The binder covers a surface of a DUF3467 domain-containing protein from Cytophagales that brings together two stretches of chain. One runs from a strand through a loop into a helix, and the other is the C-terminal helix with its short tail. The binder is a nanobody, numbered sequentially rather than by an antibody scheme. Every structure and binding effect here is computed, not measured.

Target: MKVIFKPEGGFGFFPGLNKPLELSCDNLPEPEAHHLQELLNDACFFDLPSQSPESSRGADQKHYTIQVEDNGQAHSVAFSDTDANAALQNLVSYLSKKQQESRSGL

Starting nanobody: EVQLVESGGGLVQPGRSLTLSCAASGFTFSSASMTWYRQAPGKQRELVAFISSYFTYYADSVKGRFTISRDNAKNSIYLQMNSLRPEDTALYYCAAHVFPSRGSVRYETYWGQGTQVTVSS

Predicted structure:
């Protein structure tokens, strides 16, 4: 399973400093790969529409794109911070933290 | 450079308790995931306990008896082992899962040397 996470917009957004995160479950510790799968299942990710109902995309609105490829399934969901339900917010929180860890390195 | 140093192993009687420590250096400790593994002679290495900033995980064989914890101020993780059994006898390893460079898309796993735990009468 492969996940691509692209945050954009909102306070402090800088396109050149905000590379997409790529995670492969083959590269994660087993408990963490399991946790990521639970987050996707809780969000019913593969049942979500490719784009949530429209909300403002002003300069202070955070927007996310999450793409998941799993066992021949592929799905991409784009949504704003204000449109994310609790399960999507949990998924975004996890991916955002992983992106920060990736930027820090050692 | 990444360094992980385990301590606290020893010989104990069945039913007793032992606490393992793993001191870490050479990476941003608060952003890393950490694991205790163990390996008995002639067996494959197995996961015992995992800790990240989000959750903990335990192998079924140790759930309810072992507790992993983290102290960011001391750059250390711990494994509290209660109600020890002979089958817990193994070399216990600390591991750190970190992104090795800025923008890396892959974790790397770094290993300690291990500390021996022997549970015997």
């Amino acid at each position: 399973m492969k996940v691509i996470f692209k945050p954009e917009g909102g306070f402090g957004f800088f396109p050149g400093l905000n590379k997409p995160l790529e995670l492969s479950c083959d590269n994660l510790p087993e408990p963490e790969a399991h946790h990521l799968q639970e987050l996707l299942n809780d969000a019913c990710f593969f049942d979500l529409p490719s784009q949530s109902p429209e909300s403002s995309r002003g300069a202070d609105q955070k927007h996310y794109t999450i793409q998941v490829e799993d066992n021949g399934q592929a799905h991409s969901v784009a949504f704003s911070d204000t449109d994310a339900n609790a399960a999507l917010q949990n998924l975004v929180s996890y991916l955002s933290k992983k992106q920060q860890e990736s930027r820090s390195g050692l | 450079e990444v360094q992980l140093v385990e301590s606290g192993g020893g010989l104990v009687q069945p039913g007793r308790s032992l606490t393992l420590s793993c001191a870490a250096s050479g990476f941003t400790f608060s952003s890393a995931s950490m694991t205790w593994y163990r390996q008995a002679p002639g067996k494959q290495r197995e996961l015992v306990a995992f800790i990240s900033s989000y959750f903990t995980y335990y192998a079924d064989s140790v759930k309810g008896r072992f507790t992993i914890s983290r102290d960011n101020a001391k750059n250390s993780i711990y494994l509290q082992m209660n109600s020890l059994r002979p089958e817990d006898t193994a070399l216990y390893y600390c591991a750190a899962h970190v992104f090795p460079s800025r923008g890396s898309v892959r974790y790397e796993t770094y290993w300690g040397q291990g500390t021996q735990v022997t549970v015997s009468s």

At the outset, the binder's CDR2 aromatics lie over target Pro29, Pro31, Glu32 and His35 and reach Ser93, Tyr94 and Lys97. CDR1 touches both helices and the tail, while CDR3 spans from target Glu22 and Leu28 to the terminal Leu106. Each candidate is made from and compared with the reference, the best design so far.

## Candidate 1: position 53

Replacing CDR2 serine 53 with threonine leaves the prediction essentially level. Either residue only grazes target Lys97 and Glu101, so the extra methyl group seems to find little to do. The starting design remains the reference.

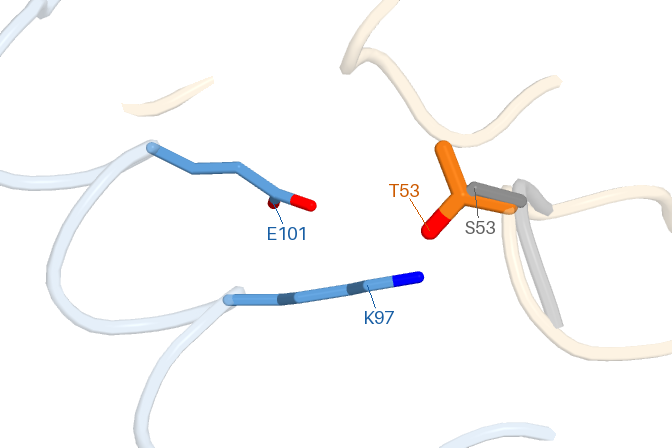
Serine 53 to threonine, with the old side chain gray, the new one orange, and target Lys97 and Glu101 blue. The close-ups each come from a single predicted structure, whose polar contacts are dashed; some don't hold up in repeat predictions, and the text doesn't count them.

## Candidate 2: position 107

Tyrosine 107 to leucine, in CDR3, gives a predicted gain and becomes the reference. Leucine still rests against target Leu28 but gives up tyrosine's hydrogen bonds to Lys98 and Glu101, and binder Ser33 loses its bond to target Glu32. In exchange, binder Phe99 reaches target Leu23, and binder Val105 forms a main-chain hydrogen bond with target Ser24. The smaller residue may let CDR3 settle against the strand.

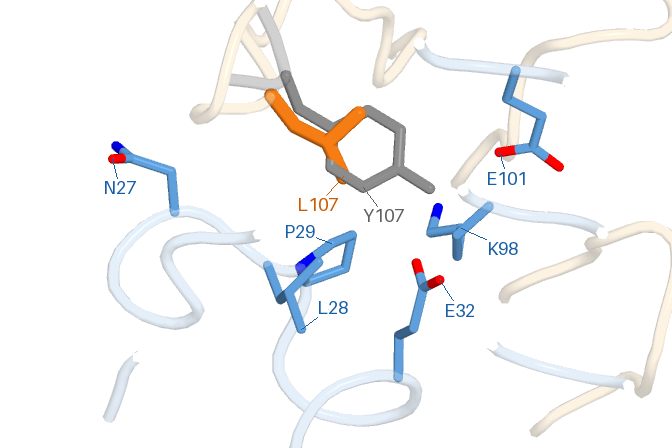
Tyrosine 107 to leucine, with target Leu28, Lys98 and Glu101.

## Candidate 3: position 33

In CDR1, serine 33 to lysine brings a large predicted loss. Serine sits at the fringe of target Pro29 and Glu32, and the variant cannot be placed reliably. Lysine might seem a natural partner for the glutamate, but there may be too little room for it.

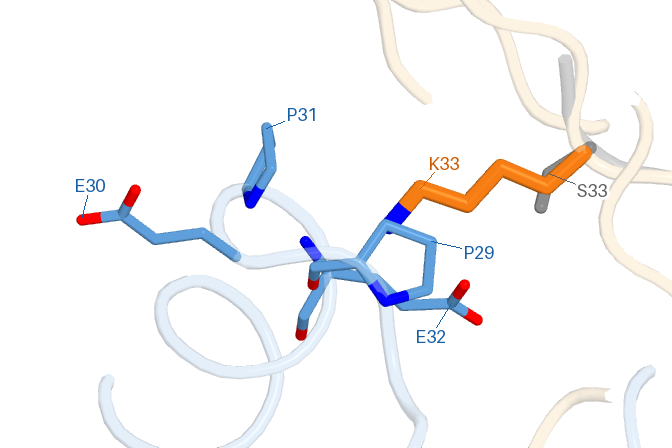
Serine 33 to lysine, overlaid on the earlier pose near target Pro29 and Glu32.

## Candidate 4: position 53

With serine 53 to arginine, the candidate comes out far behind in the prediction. No dependable binding mode emerges. Serine lies close to target Lys97, so a long, positive side chain plausibly meets repulsion or crowding, despite the nearby target Glu101.

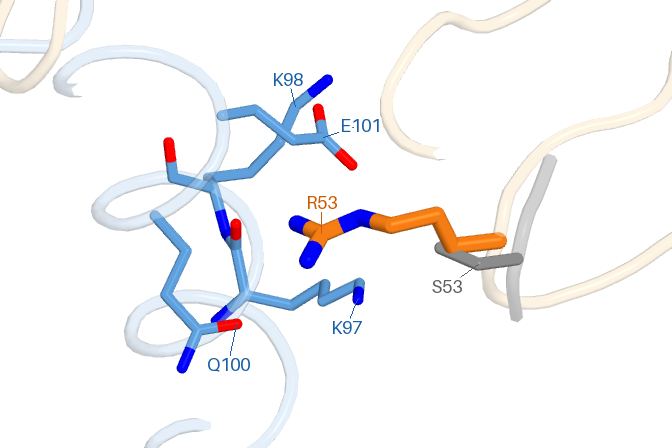
Serine 53 to arginine, overlaid on the earlier pose beside target Lys97 and Glu101.

## Candidate 5: positions 31 and 107

Serine 31 to threonine in CDR1, together with leucine 107 to tyrosine, produces a predicted loss. Threonine contacts target Glu101 as serine does. Tyrosine recovers its hydrogen bond to target Lys98, and binder Ser33 again bonds to target Glu32, but the backbone link from binder Val105 to target Ser24 disappears. This partial reversal of candidate 2 points toward the tyrosine, although threonine could contribute.

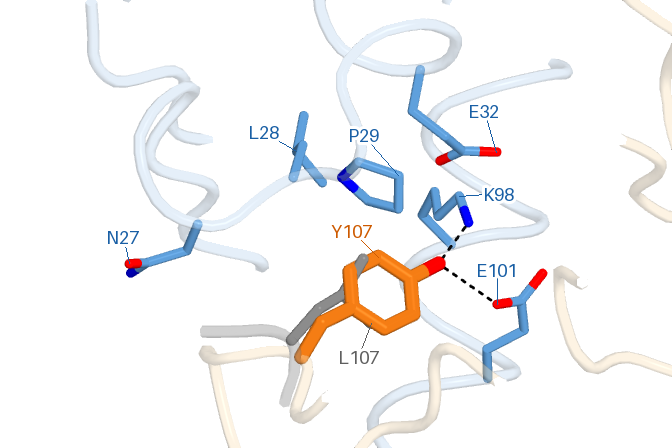
Leucine 107 to tyrosine, with target Leu28, Pro29 and Lys98.

## Candidate 6: position 54

Changing CDR2 tyrosine 54 to phenylalanine puts the candidate ahead in the prediction, and it is carried forward. The ring stays against target Tyr94 and Lys97 and also meets Ser93, while the hydrogen bond to the Tyr94 backbone goes. Binder Phe55 also loses touch with target Glu32. Nonpolar contact appears to matter most on this part of the helix, where a hydroxyl may not repay the cost of shedding water.

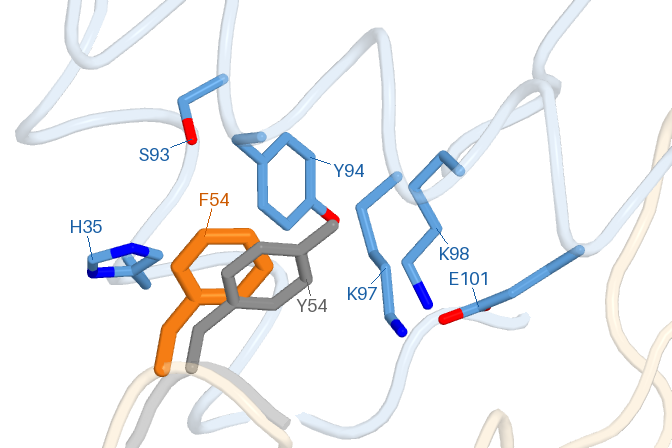
Tyrosine 54 to phenylalanine, with target Ser93, Tyr94 and Lys97.

## Candidate 7: position 55

Next door, phenylalanine 55 to tyrosine causes a large predicted loss. Phenylalanine lies against target Pro31 and His35, whereas the variant has no trustworthy placement. Only a hydroxyl is added, which suggests that the site tolerates extra length or polarity poorly.

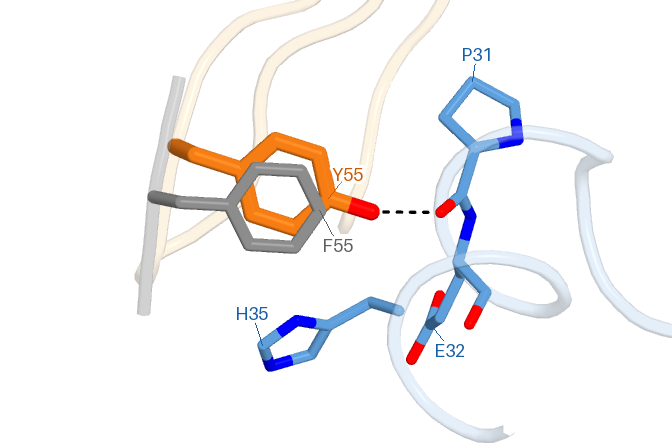
Phenylalanine 55 to tyrosine, with target Pro31, Glu32 and His35.

## Candidate 8: position 108

Glutamate 108 to leucine, in CDR3, comes out behind in the prediction. Glutamate only brushes target Asn27, and leucine finds no lasting partner. Binder Phe55 regains target Glu32, but a backbone hydrogen bond that the reference makes from Leu107 to target Asn27 is lost. Position 108 may therefore act through the shape of the loop.

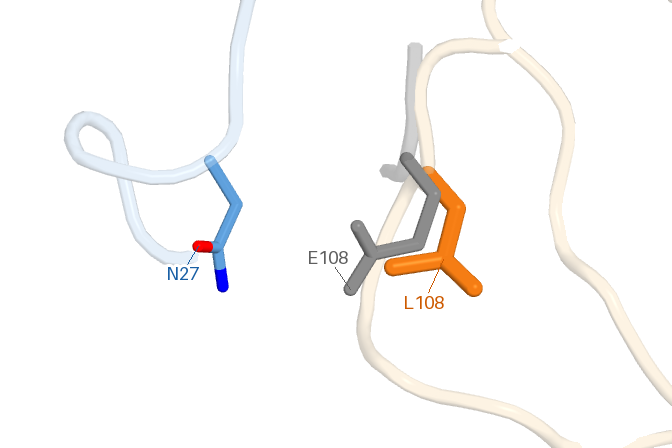
Glutamate 108 to leucine, beside target Asn27.

## Candidate 9: position 54

Taking phenylalanine 54 to lysine leads to a large predicted loss. The ring that covers target Ser93, Tyr94 and Lys97 is gone, and the complex becomes uncertain. Lysine offers no broad, flat surface and would bring positive charge toward target Lys97, either of which could explain the result.

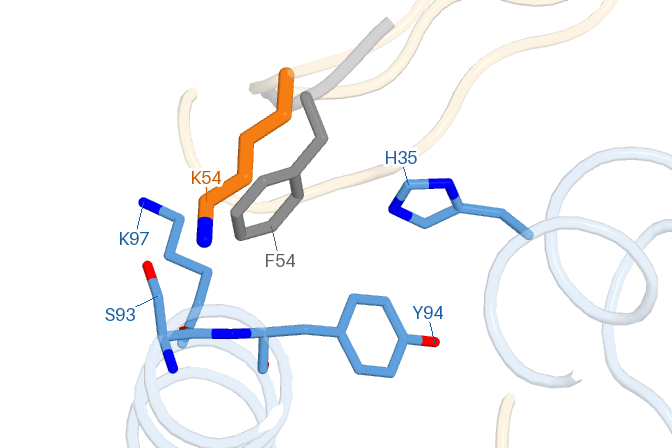
Phenylalanine 54 to lysine, overlaid on the earlier pose with target Ser93, Tyr94 and Lys97.

## Candidate 10: position 57

For tyrosine 57 to histidine, in CDR2, the result is a predicted loss. The smaller, more polar ring still touches target Pro31. The differences appear in CDR3, where Phe99 leaves target Leu23, and binder Val105 and Leu107 lose their backbone bonds to target Ser24 and Asn27. The local contacts do not explain how the effect travels that far.

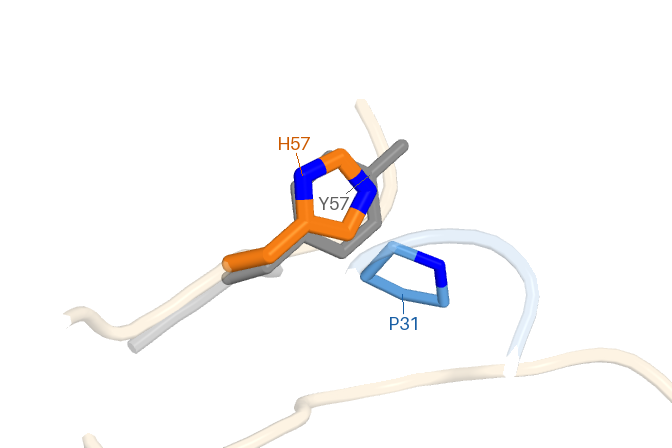
Tyrosine 57 to histidine, beside target Pro31.

## Candidate 11: position 55

Enlarging phenylalanine 55 to tryptophan leaves the candidate far behind in the prediction. The indole keeps target Pro31 and His35 and adds Glu32, so lost contact is not the explanation. Taken with the tyrosine result, this suggests a site fitted to a plain phenyl ring.

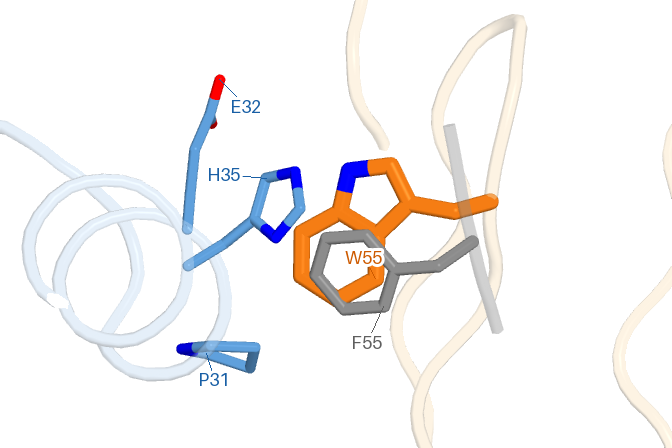
Phenylalanine 55 to tryptophan, with target Pro31, Glu32 and His35.

## Candidate 12: positions 107 and 108

Leucine 107 to tyrosine and glutamate 108 to tyrosine together give a large predicted loss. Binder Tyr107 bonds to target Lys98 but lacks the backbone bond to Asn27, and binder Tyr108 makes no persistent contact. CDR3 also loses Phe99's contact with target Leu23 and Val105's bond to target Ser24. The replacements cannot be separated here, but tyrosine at 107 again coincides with poorer contact along the strand.

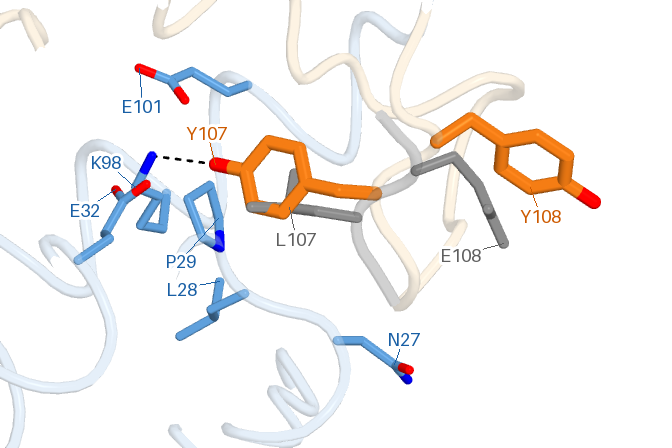
Leucine 107 to tyrosine and glutamate 108 to tyrosine, with target Asn27, Leu28 and Lys98.

## Candidate 13: positions 50 and 53

In CDR2, phenylalanine 50 to tyrosine with serine 53 to aspartate comes out ahead in the prediction, and both enter the reference. Tyrosine preserves the ring's contacts with target Pro29, Pro31 and Glu32 and adds a hydrogen bond to that glutamate. Aspartate turns a glancing approach to target Lys97 into a salt bridge, and binder Phe99 picks up target Lys98. Both replacements supply a complementary polar partner, so neither can take sole credit.

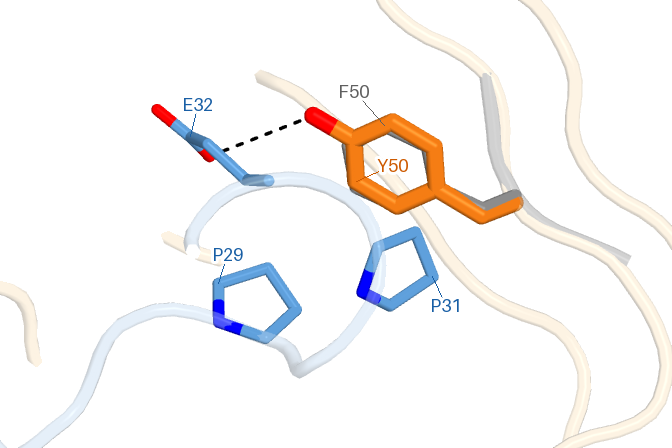
Phenylalanine 50 to tyrosine, with target Pro29, Pro31 and Glu32.

## Candidate 14: positions 99 and 110

Pairing phenylalanine 99 to leucine with tyrosine 110 to serine, both in CDR3, yields a large predicted loss. Phenylalanine bridges target Leu23, Lys98, Glu101 and Ser102, with a main-chain bond to Leu106, whereas leucine reaches only target Leu21 and Ser102. Serine gives up tyrosine's contact with target Leu106. The binder shifts, and its Val2, Phe27 and Val98 leave that terminal residue too. New contacts with target Glu22 and Glu101 apparently cannot compensate, and either replacement could drive the movement.

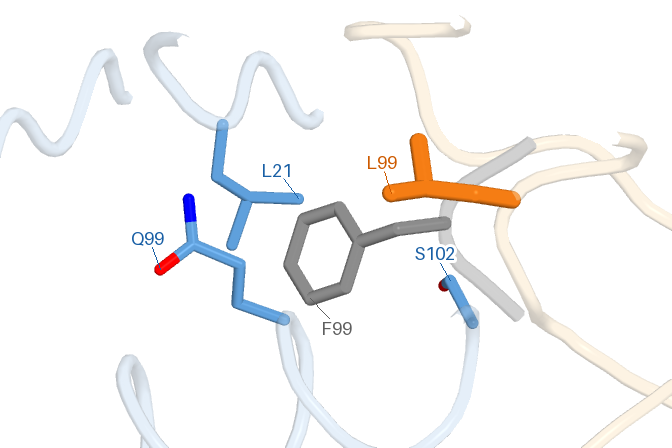
Phenylalanine 99 to leucine, with the old binder overlaid on the new pose near target Leu21, Gln99 and Ser102.

## Candidate 15: position 57

Tyrosine 57 to phenylalanine makes no appreciable difference to the prediction, so the reference keeps tyrosine. The ring still covers target Pro31, although binder Arg106 loses a hydrogen bond to target Ser24. Set beside histidine, this suggests that the six-membered ring matters more than its hydroxyl.

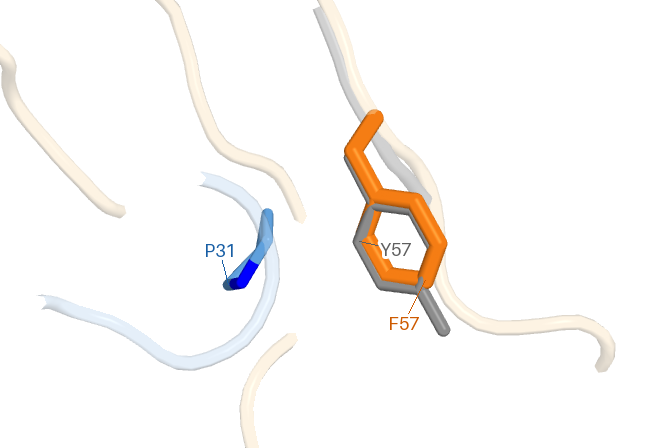
Tyrosine 57 to phenylalanine, beside target Pro31.

## Candidate 16: positions 97 and 100

Histidine 97 to methionine and proline 100 to tryptophan, in CDR3, put the candidate far behind in the prediction. In the reference, histidine leans on target Pro29 and proline skims target Leu106. The variant has no reliable arrangement to inspect. Losing the histidine ring, freeing the loop from proline's constraint or adding bulk could each be responsible.

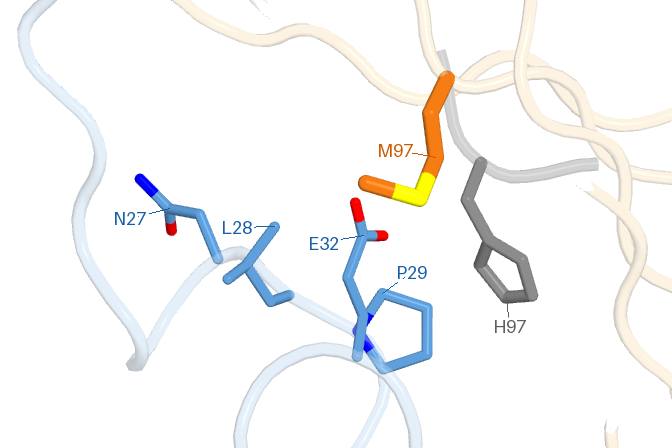
Histidine 97 to methionine, with target Asn27, Leu28, Pro29 and Glu32.

## Candidate 17: positions 55 and 105

Combining phenylalanine 55 to tyrosine in CDR2 with valine 105 to isoleucine in CDR3 results in a large predicted loss. Tyrosine retains target Pro31 and His35. Valine contacts target Glu22 and pairs with the Ser24 backbone, but isoleucine merely grazes target Glu22 and Asn27. Binder Phe99 and Arg106 also lose target Leu23 and Ser24, respectively. Since Tyr55 alone is already very costly, isoleucine's share is unknown.

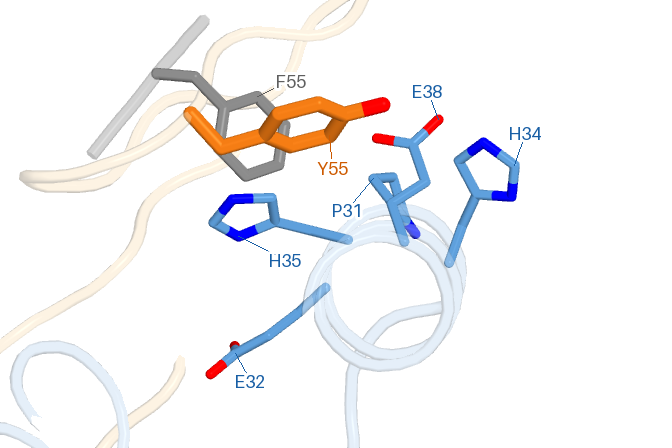
Phenylalanine 55 to tyrosine, with target Pro31, Glu32, His34, His35 and Glu38.

## Candidate 18: position 99

Phenylalanine 99 to glutamine comes out far behind in the prediction. The variant finds no convincing position on the target. A flexible, polar amide probably cannot stand in for the ring between target Leu23 and the C-terminal helix, and here the effect belongs to position 99 alone.

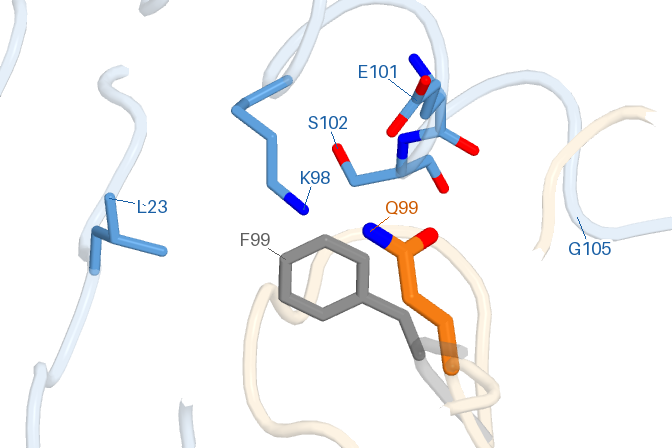
Phenylalanine 99 to glutamine, with target Leu23, Lys98, Glu101 and Ser102.

## The resulting design

Candidate 13 is the best overall, with a large predicted gain over the start and a confidently modelled interface. It carries phenylalanine 50 to tyrosine, serine 53 to aspartate, tyrosine 54 to phenylalanine and tyrosine 107 to leucine.

Final nanobody: EVQLVESGGGLVQPGRSLTLSCAASGFTFSSASMTWYRQAPGKQRELVAYISDFFTYYADSVKGRFTISRDNAKNSIYLQMNSLRPEDTALYYCAAHVFPSRGSVRLETYWGQGTQVTVSS

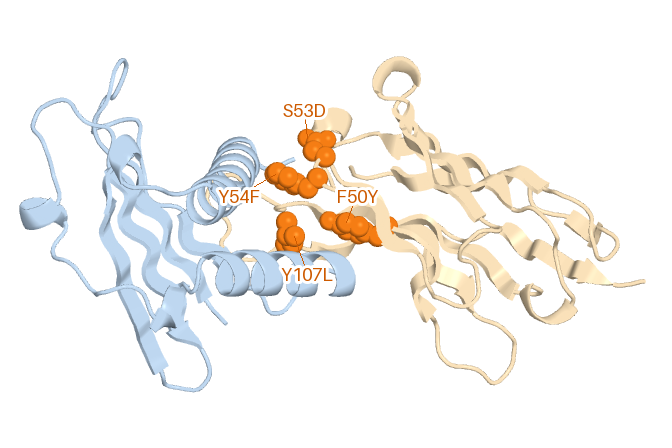
The whole final complex, with the target pale blue, the binder pale orange, and side chains that differ from the start as orange spheres.

## What this target wants

In CDR2, the predictions favor aromatic rings against the helices: phenylalanine at 54 by target Tyr94 and Lys97, phenylalanine at 55 by target Pro31 and His35, and tyrosine or phenylalanine at 57. Binder Tyr50 and Asp53 are favored as a pair, complementing target Glu32 and Lys97.

In CDR3, they favor Phe99 bridging strand and helix, and leucine at 107 against target Leu28. The backbone bonds from binder Val105 and Leu107 to target Ser24 and Asn27 seem worth preserving, as does the cluster of binder Val2, Phe27, Val98 and Tyr110 around target Leu106.

The predictions argue against long, positive side chains at binder positions 33, 53 and 54, larger rings at 55, histidine at 57, glutamine at 99 and leucine at 108. They also disfavor tyrosine at 54 and 107, where a nonpolar fit appears to be worth more than the hydroxyl's hydrogen bonds.